Substitutions in a minibinder against a Streptomyces flavin reductase-like protein

The target is a flavin reductase-like domain-containing protein from Streptomyces.

Target sequence: MADPGSSLATRPGVAQCLDLYAKLASGVCVVTTRGPAGPPVCATVSSAAAVSASPPLMSLCLANASRTLAALRHHGAFALHVLDERHRPWAERCADPLATAAERFGEEQAAYVHDVPVRTDALAWSVCAVTDIRAYGDHHLVVGEVLAAHTGTGRPLLWYDRGFHGQGGAAFHG

Starting binder: PERFKIKVNGKIYFGMARNDKGDLFLVDKDAKTYVVNIADLEDVEIDYDFDKSQINPEQRKQFLKMFIQYGG

This is the structural model for those sequences.
Amino acid sequence: MADPGSSLATRPGVAQCLDLYAKLASGVCVVTTRGPAGPPVCATVSSAAAVSASPPLMSLCLANASRTLAALRHHGAFALHVLDERHRPWAERCADPLATAAERFGEEQAAYVHDVPVRTDALAWSVCAVTDIRAYGDHHLVVGEVLAAHTGTGRPLLWYDRGFHGQGGAAFHG
Amino acid sequence: PERFKIKVNGKIYFGMARNDKGDLFLVDKDAKTYVVNIADLEDVEIDYDFDKSQINPEQRKQFLKMFIQYGG
């Protein structure tokens, strides 16, 4: 915790910055790509953003050691899924460091769009070609150009204050 | 691997590294969480080969929340 009397003289520590980040509400997304040896990989992100309309670009961040980062760097394409409240269990599995591939994807294959696995019942999804990957501290920023997109209907799954939330402010337990 | 079992001043935690600069996320047996730098810790013993089934469901929940909190 930073000393209040010295806040202008010193930079905030990691804990204070994480507290700040917790206040920035975001949509919950899952990024998927094709693994280099075959099976699909996924990661849950709270960092997805639109970057540009023309050309259509999106961004997300993945930790430097992320298997999903390594896979999308190799494959050159990814899908970004905007989740609704129904997909909270999938978001939990794709964020769980102990989850197996079977737990993350089940036994049935996803649909493939531009050779990228897609869960087509997401609230919205896009398939992107990777245009840039750059290191920033302990994460890489990934920028992709949208090749395909679909939007549906539903109540968004939200991340705020270290927890999942639904539309209308209700917190999900657990 | 980024996940480990760590003993700090005789107390057991499970943890993960948040970067290559020594920043750690730790969880104790009661699923209480700590964000620390390894340089600030004393009497440290780290075990990367621990049996991951030792991580209980409440601790597992804290790890996934930290993963999402960090953006992915």

All structures and outcomes here are computed predictions, plausible but untested by experiment.

The first candidate carries L64I in the binder's helix, where Leu64 rests against target Glu92 and Ala95. It is predicted to bind more tightly and becomes the parent, the design on which further substitutions are made. Ile64 keeps both contacts and adds target Asp96, while binder Phe67 reaches target Ala43. Branching closer to the backbone may fit this surface better.

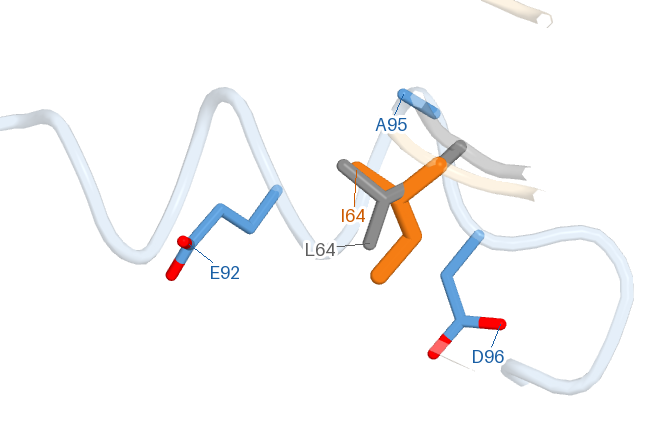
L64I beside target Glu92, Ala95 and Asp96, with the old side chain gray, the new one orange and target residues blue. The close-ups each come from a single predicted structure, whose polar contacts are dashed; the discussion ignores those that don't recur across predictions.

R18L changes a loop arginine that only grazes target Val14, Leu18 and Asp138. The candidate is superior by the score and is carried forward. The leucine's contacts are just as marginal, so they do not explain the gain, though losing a charge near nonpolar residues may help.

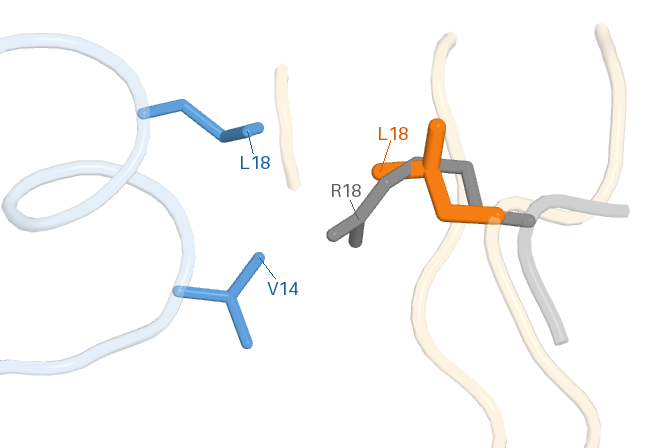
Binder R18L with target Val14 and Leu18.

G71L replaces a loop glycine whose backbone hydrogen-bonds to target Ala63 and His139. This candidate is expected to be a far weaker binder and is dropped. It cannot be placed reliably on the target, so poor accommodation of the bulky, nonpolar leucine is only a possible explanation.

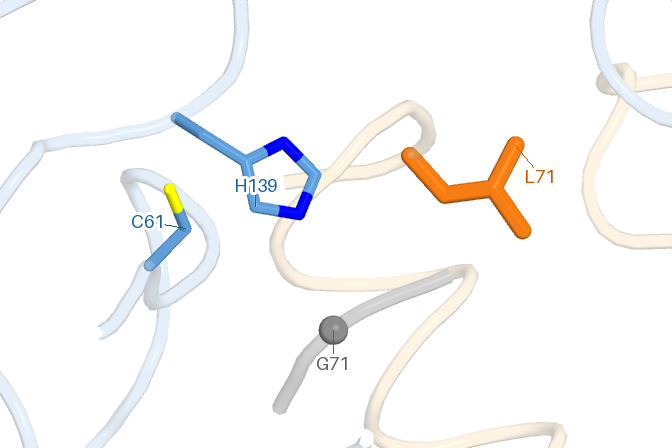
G71L overlaid on the parent's pose, with target Cys61 and His139.

In the helix, K65R exchanges a lysine lying against target Trp159 for another positive residue. Predicted binding is about the same, and the parent stays. Arg65 keeps that contact and adds a hydrogen bond to the backbone of target Arg162, with no evident benefit.

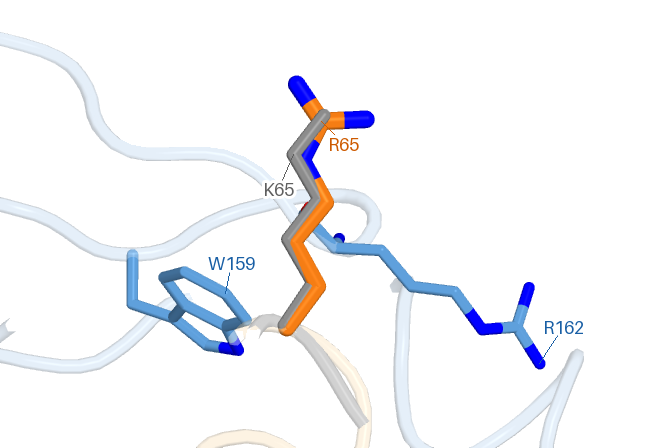
K65R with target Trp159 and Arg162.

K61Y alters a helix lysine that just brushes target Gly174. The candidate is comparable by the score and is not kept. Tyr61 lies against target Glu92 and hydrogen-bonds to both it and Arg88, but these bonds may only repay the cost of displacing water.

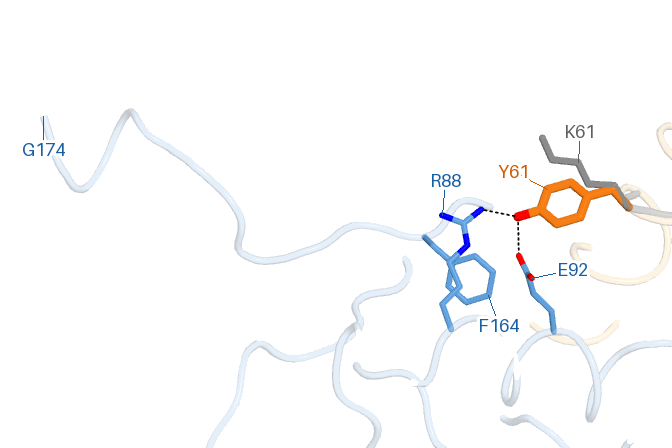
K61Y with target Arg88, Glu92, Phe164 and Gly174.

R3L changes a loop arginine that touches target Pro97. The substitution is predicted to improve binding and joins the parent. Leu3 covers both target Pro97 and Leu98, a nonpolar patch that probably suits leucine better than a charged residue. Elsewhere, binder Met66 meets target Leu18, and binder Gln69 shifts from target Ala22 and Trp159 to Leu18.

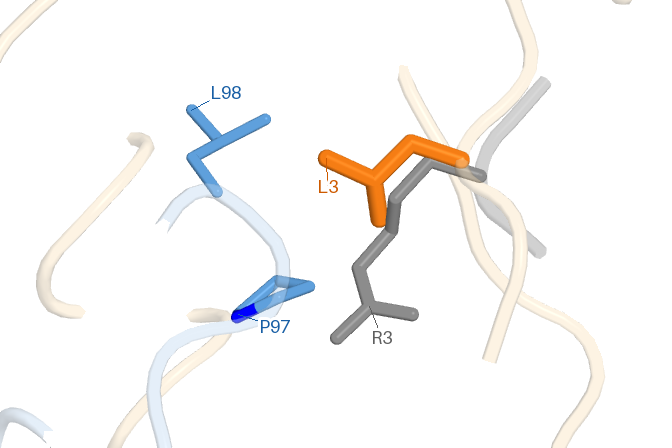
R3L with target Pro97 and Leu98.

Y70S shrinks a loop tyrosine that contacts target Leu18, Asp138 and His139 and hydrogen-bonds to the latter two. Predicted binding hardly changes, and the parent retains tyrosine. Ser70 keeps only the backbone bond to target His139. Neighbors may compensate: binder Gln69 regains target Ala22 and Trp159, and binder Gly71 forms a backbone bond with target Ser46.

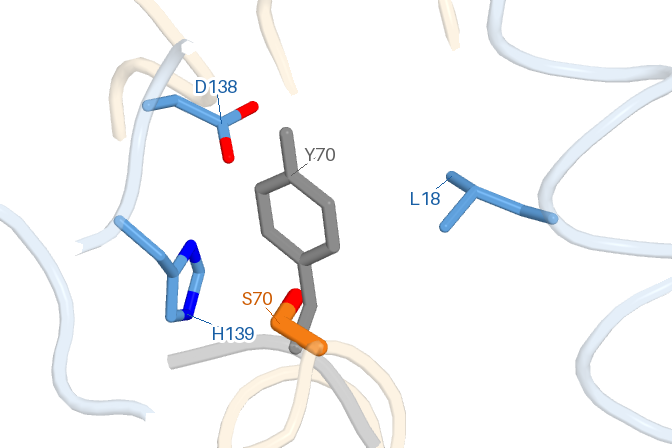
Y70S with target Leu18, Asp138 and His139.

I68F alters a helix isoleucine that sits among target Thr44, Ala95, Trp159 and Phe164, its backbone hydrogen-bonded to Ser46. The candidate is predicted to bind far more weakly, so Ile68 stays. Phe68 reaches target Val28 and Val45 but loses Ala95, Phe164 and the Ser46 bond, while binder Phe67 leaves target Ala43. The ring is probably too large to sit as isoleucine does.

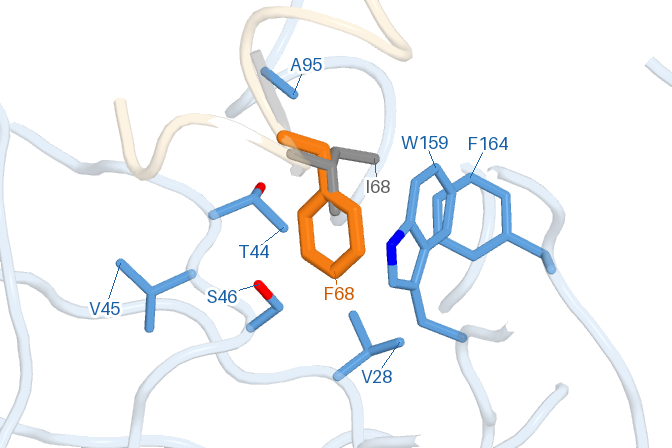
I68F with target Val28, Thr44, Val45, Ser46, Ala95, Trp159 and Phe164.

The next candidate is V35W+K52I+I68N. Binder Val35, on a strand, touches target Ala15 and Leu18, loop residue Lys52 touches target Leu98, and Ile68 occupies the pocket just described. The combination is far inferior by the score and is discarded. Trp35 adds target Arg162, and Ile52 keeps target Leu98. Asn68 gains a side-chain hydrogen bond to target Ser46 but loses Thr44 and Ala95. A polar amide in this largely nonpolar pocket is a plausible cause, though its effect is not isolated.

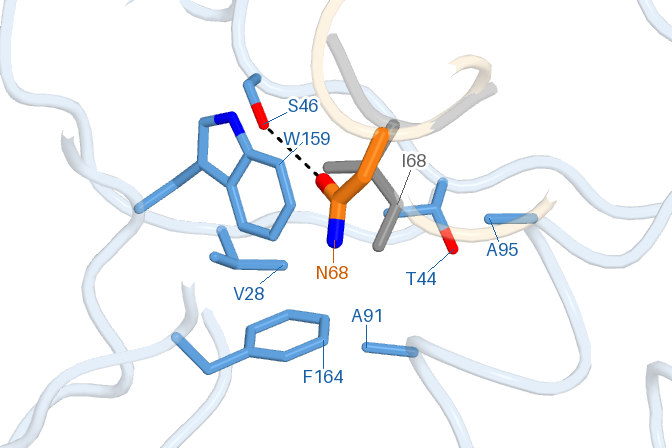
I68N with target Thr44, Ser46, Ala95, Trp159 and Phe164.

L18E puts glutamate at a binder loop position whose leucine only skims the target's own Leu18. It is predicted to impair binding and is not adopted. Glu18 also makes little contact, while binder Asp23, Val35 and Met66 lose their respective contacts with target Val14, Ala15 and Leu18. Since leucine outranks both arginine and glutamate, this position seems to prefer an uncharged side chain.

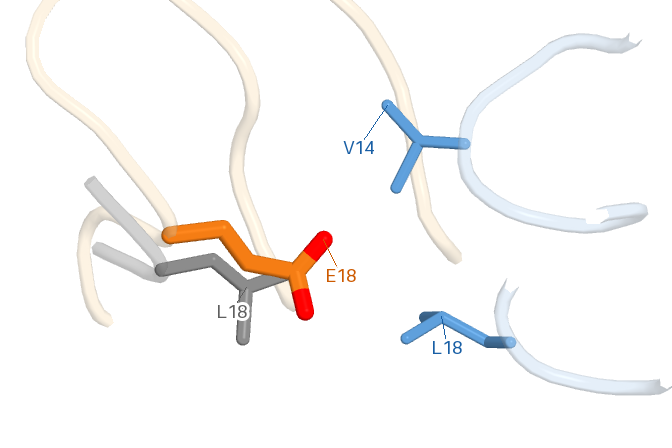
Binder L18E with target Val14 and Leu18.

D23N+I64L+I68F changes a strand aspartate touching target Val14, restores leucine beside target Glu92, Ala95 and Asp96, and again replaces the pocket isoleucine. The candidate is expected to be a much weaker binder, and the parent stands. Asn23 and Leu64 keep their positions' contacts. Phe68 now retains target Ala95 and Phe164 but still lacks the Ser46 bond. Given its effect alone, I68F probably accounts for much of the loss.

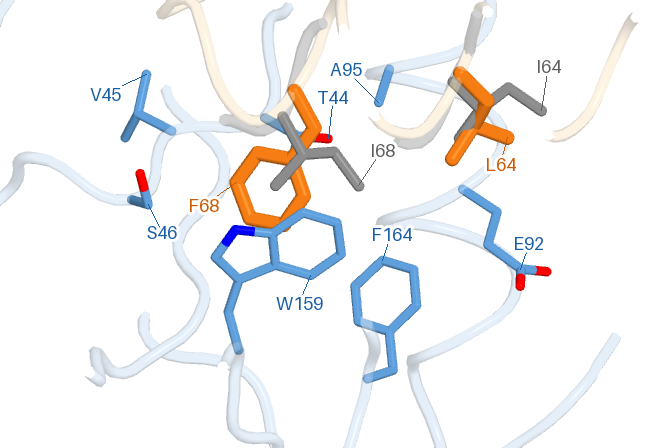
I68F and I64L with target Thr44, Ser46, Glu92, Ala95, Trp159 and Phe164.

L18I+F67V+Q69H combines the lightly contacting loop position with two helix positions. Binder Phe67 touches target Ala43 and Ala95, and binder Gln69 contacts and hydrogen-bonds to target Leu18 and Arg162. The candidate is predicted to bind more tightly and becomes the parent. Ile18 now rests on target Val14, while Val67 keeps only target Ala95. His69 loses the hydrogen bond to target Arg162, preserves the one to the Leu18 backbone and adds Tyr21 and Ala22. Binder Tyr70 also reaches target Tyr21. Broader packing along this helical stretch may explain the gain, but no single substitution can be credited.

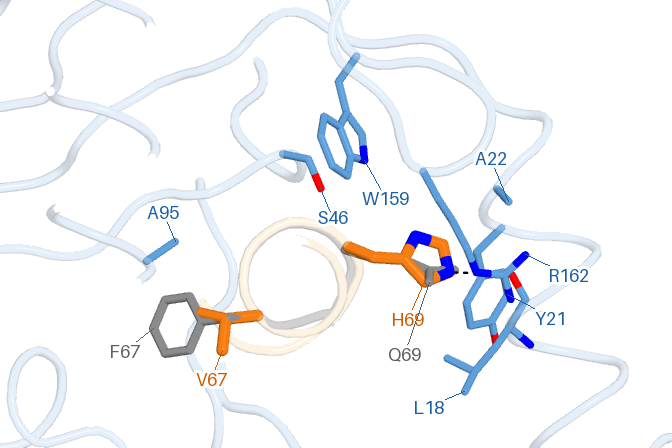
Q69H and F67V with target Leu18, Tyr21, Ala22, Ala95 and Arg162.

K65W+I68K+H69E alters three helix residues: Lys65 against target Trp159, Ile68 in its pocket, and His69 against target Leu18, Tyr21, Ala22 and Arg162. Together the substitutions are predicted to impair binding severely, and none is kept. Trp65 stays on target Trp159, and Glu69 forms a salt bridge with target Arg162 but leaves Leu18 and Tyr21. Lys68 loses target Ala95 and bonds to Ser46 through its side chain in place of its backbone. Burying lysine's charge is likely costly, although the other changes may contribute.

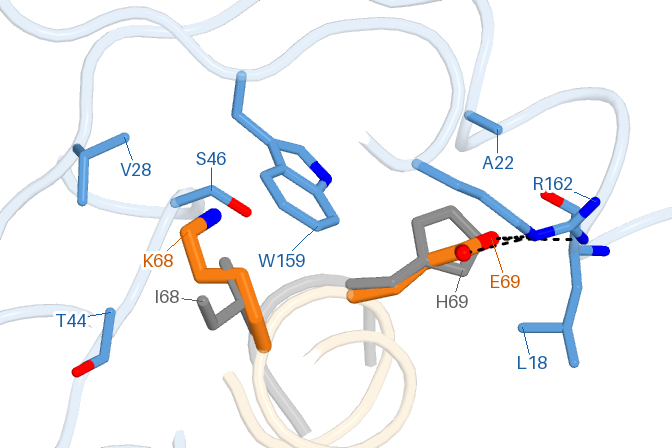
I68K and H69E with target Leu18, Ala22, Thr44, Ser46, Trp159 and Arg162.

G71D returns to the loop glycine, which in this parent makes a backbone hydrogen bond with target Ala63. The candidate is about level by the score, so glycine remains. Asp71 preserves that bond. Glycine is evidently not essential, and aspartate may be tolerated where leucine is not because it is smaller and polar.

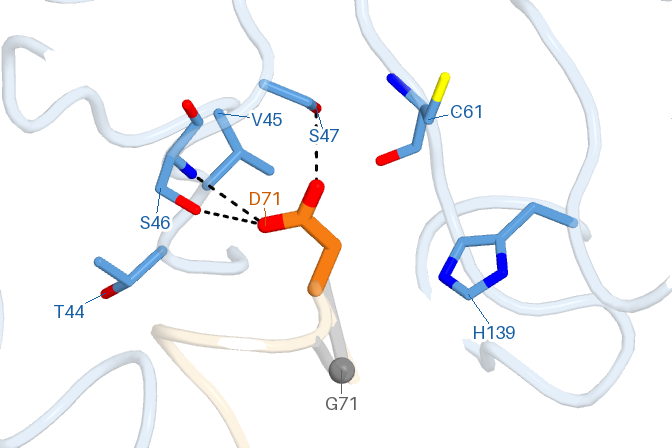
G71D with target Thr44, Val45, Ser46, Ser47, Cys61 and His139.

V67I enlarges a helix valine that touches target Ala95. The candidate is expected to bind about as well as the parent, which is retained. Ile67 adds target Pro97, and binder Val35 regains target Leu18. There seems to be room for the extra carbon but little reward for it.

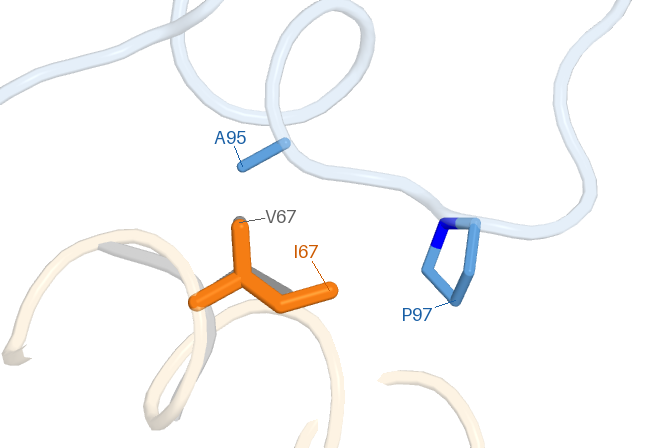
V67I with target Ala95 and Pro97.

D40V replaces a loop aspartate that has no consistent contact with the target. Predicted binding is essentially unchanged, and the substitution is left out. Val40 makes no lasting contact either, which probably explains the indifference.

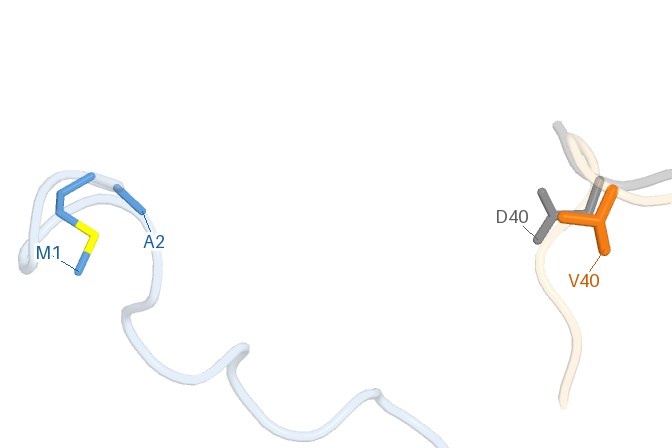
D40V with target Met1 and Ala2.

I68V shortens the helix side chain that meets target Thr44, Ala95, Trp159 and Phe164. The candidate is similar by the score, and the parent keeps isoleucine. Val68 loses target Ala95 and Phe164 but holds Thr44, Trp159 and the backbone bond to Ser46, while binder His69 gains target Trp159. Being nonpolar and branched like isoleucine, valine probably seats the helix in much the same way.

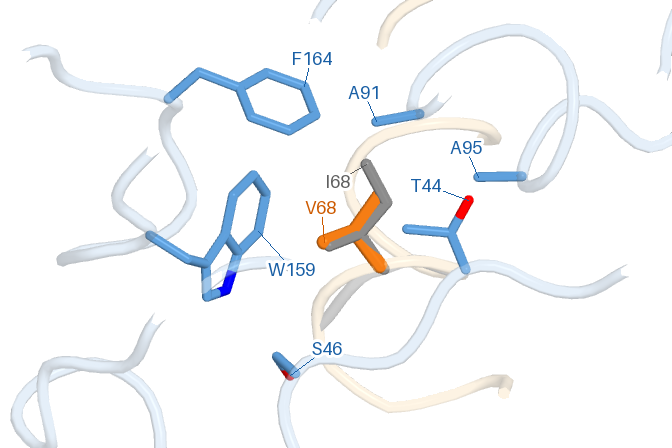
I68V with target Thr44, Ser46, Ala91, Ala95, Trp159 and Phe164.

The best design overall carries R3L+R18I+L64I+F67V+Q69H relative to the start. It is far superior to the start by the score, and its interface is predicted with confidence.

Final binder: PELFKIKVNGKIYFGMAINDKGDLFLVDKDAKTYVVNIADLEDVEIDYDFDKSQINPEQRKQFIKMVIHYGG

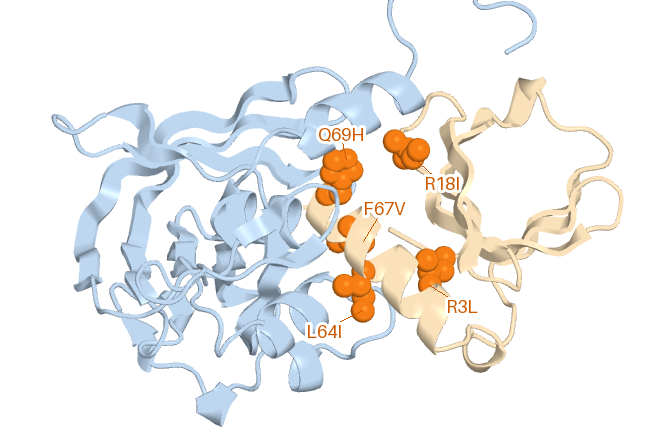
The final complex, with the target pale blue, the binder pale orange and side chains that differ from the start as orange spheres.

The predictions favor an interface built on the binder's helix and the loop after it. Position 68 is best filled by a compact, branched, nonpolar residue, isoleucine or valine, against target Thr44 and Trp159, with its backbone bonded to Ser46. Isoleucine is preferred to leucine at 64, and valine or isoleucine serves at 67. Histidine at 69 lies along target Leu18, Tyr21 and Ala22, though it is favored only as part of a combination. At the edges, the predictions favor leucine at binder position 3, over target Pro97 and Leu98, and leucine or isoleucine at position 18, near target Val14. Binder Arg60 forms a salt bridge with target Asp96 in both the starting and final designs, but its importance is untested.

The predictions argue against phenylalanine at binder position 68, and probably polar or charged residues there, as well as leucine at 71 and either charge at 18. Extra hydrogen bonds from positions 61 and 65 bring no clear predicted gain, so well-fitted nonpolar packing appears to be what this target rewards most.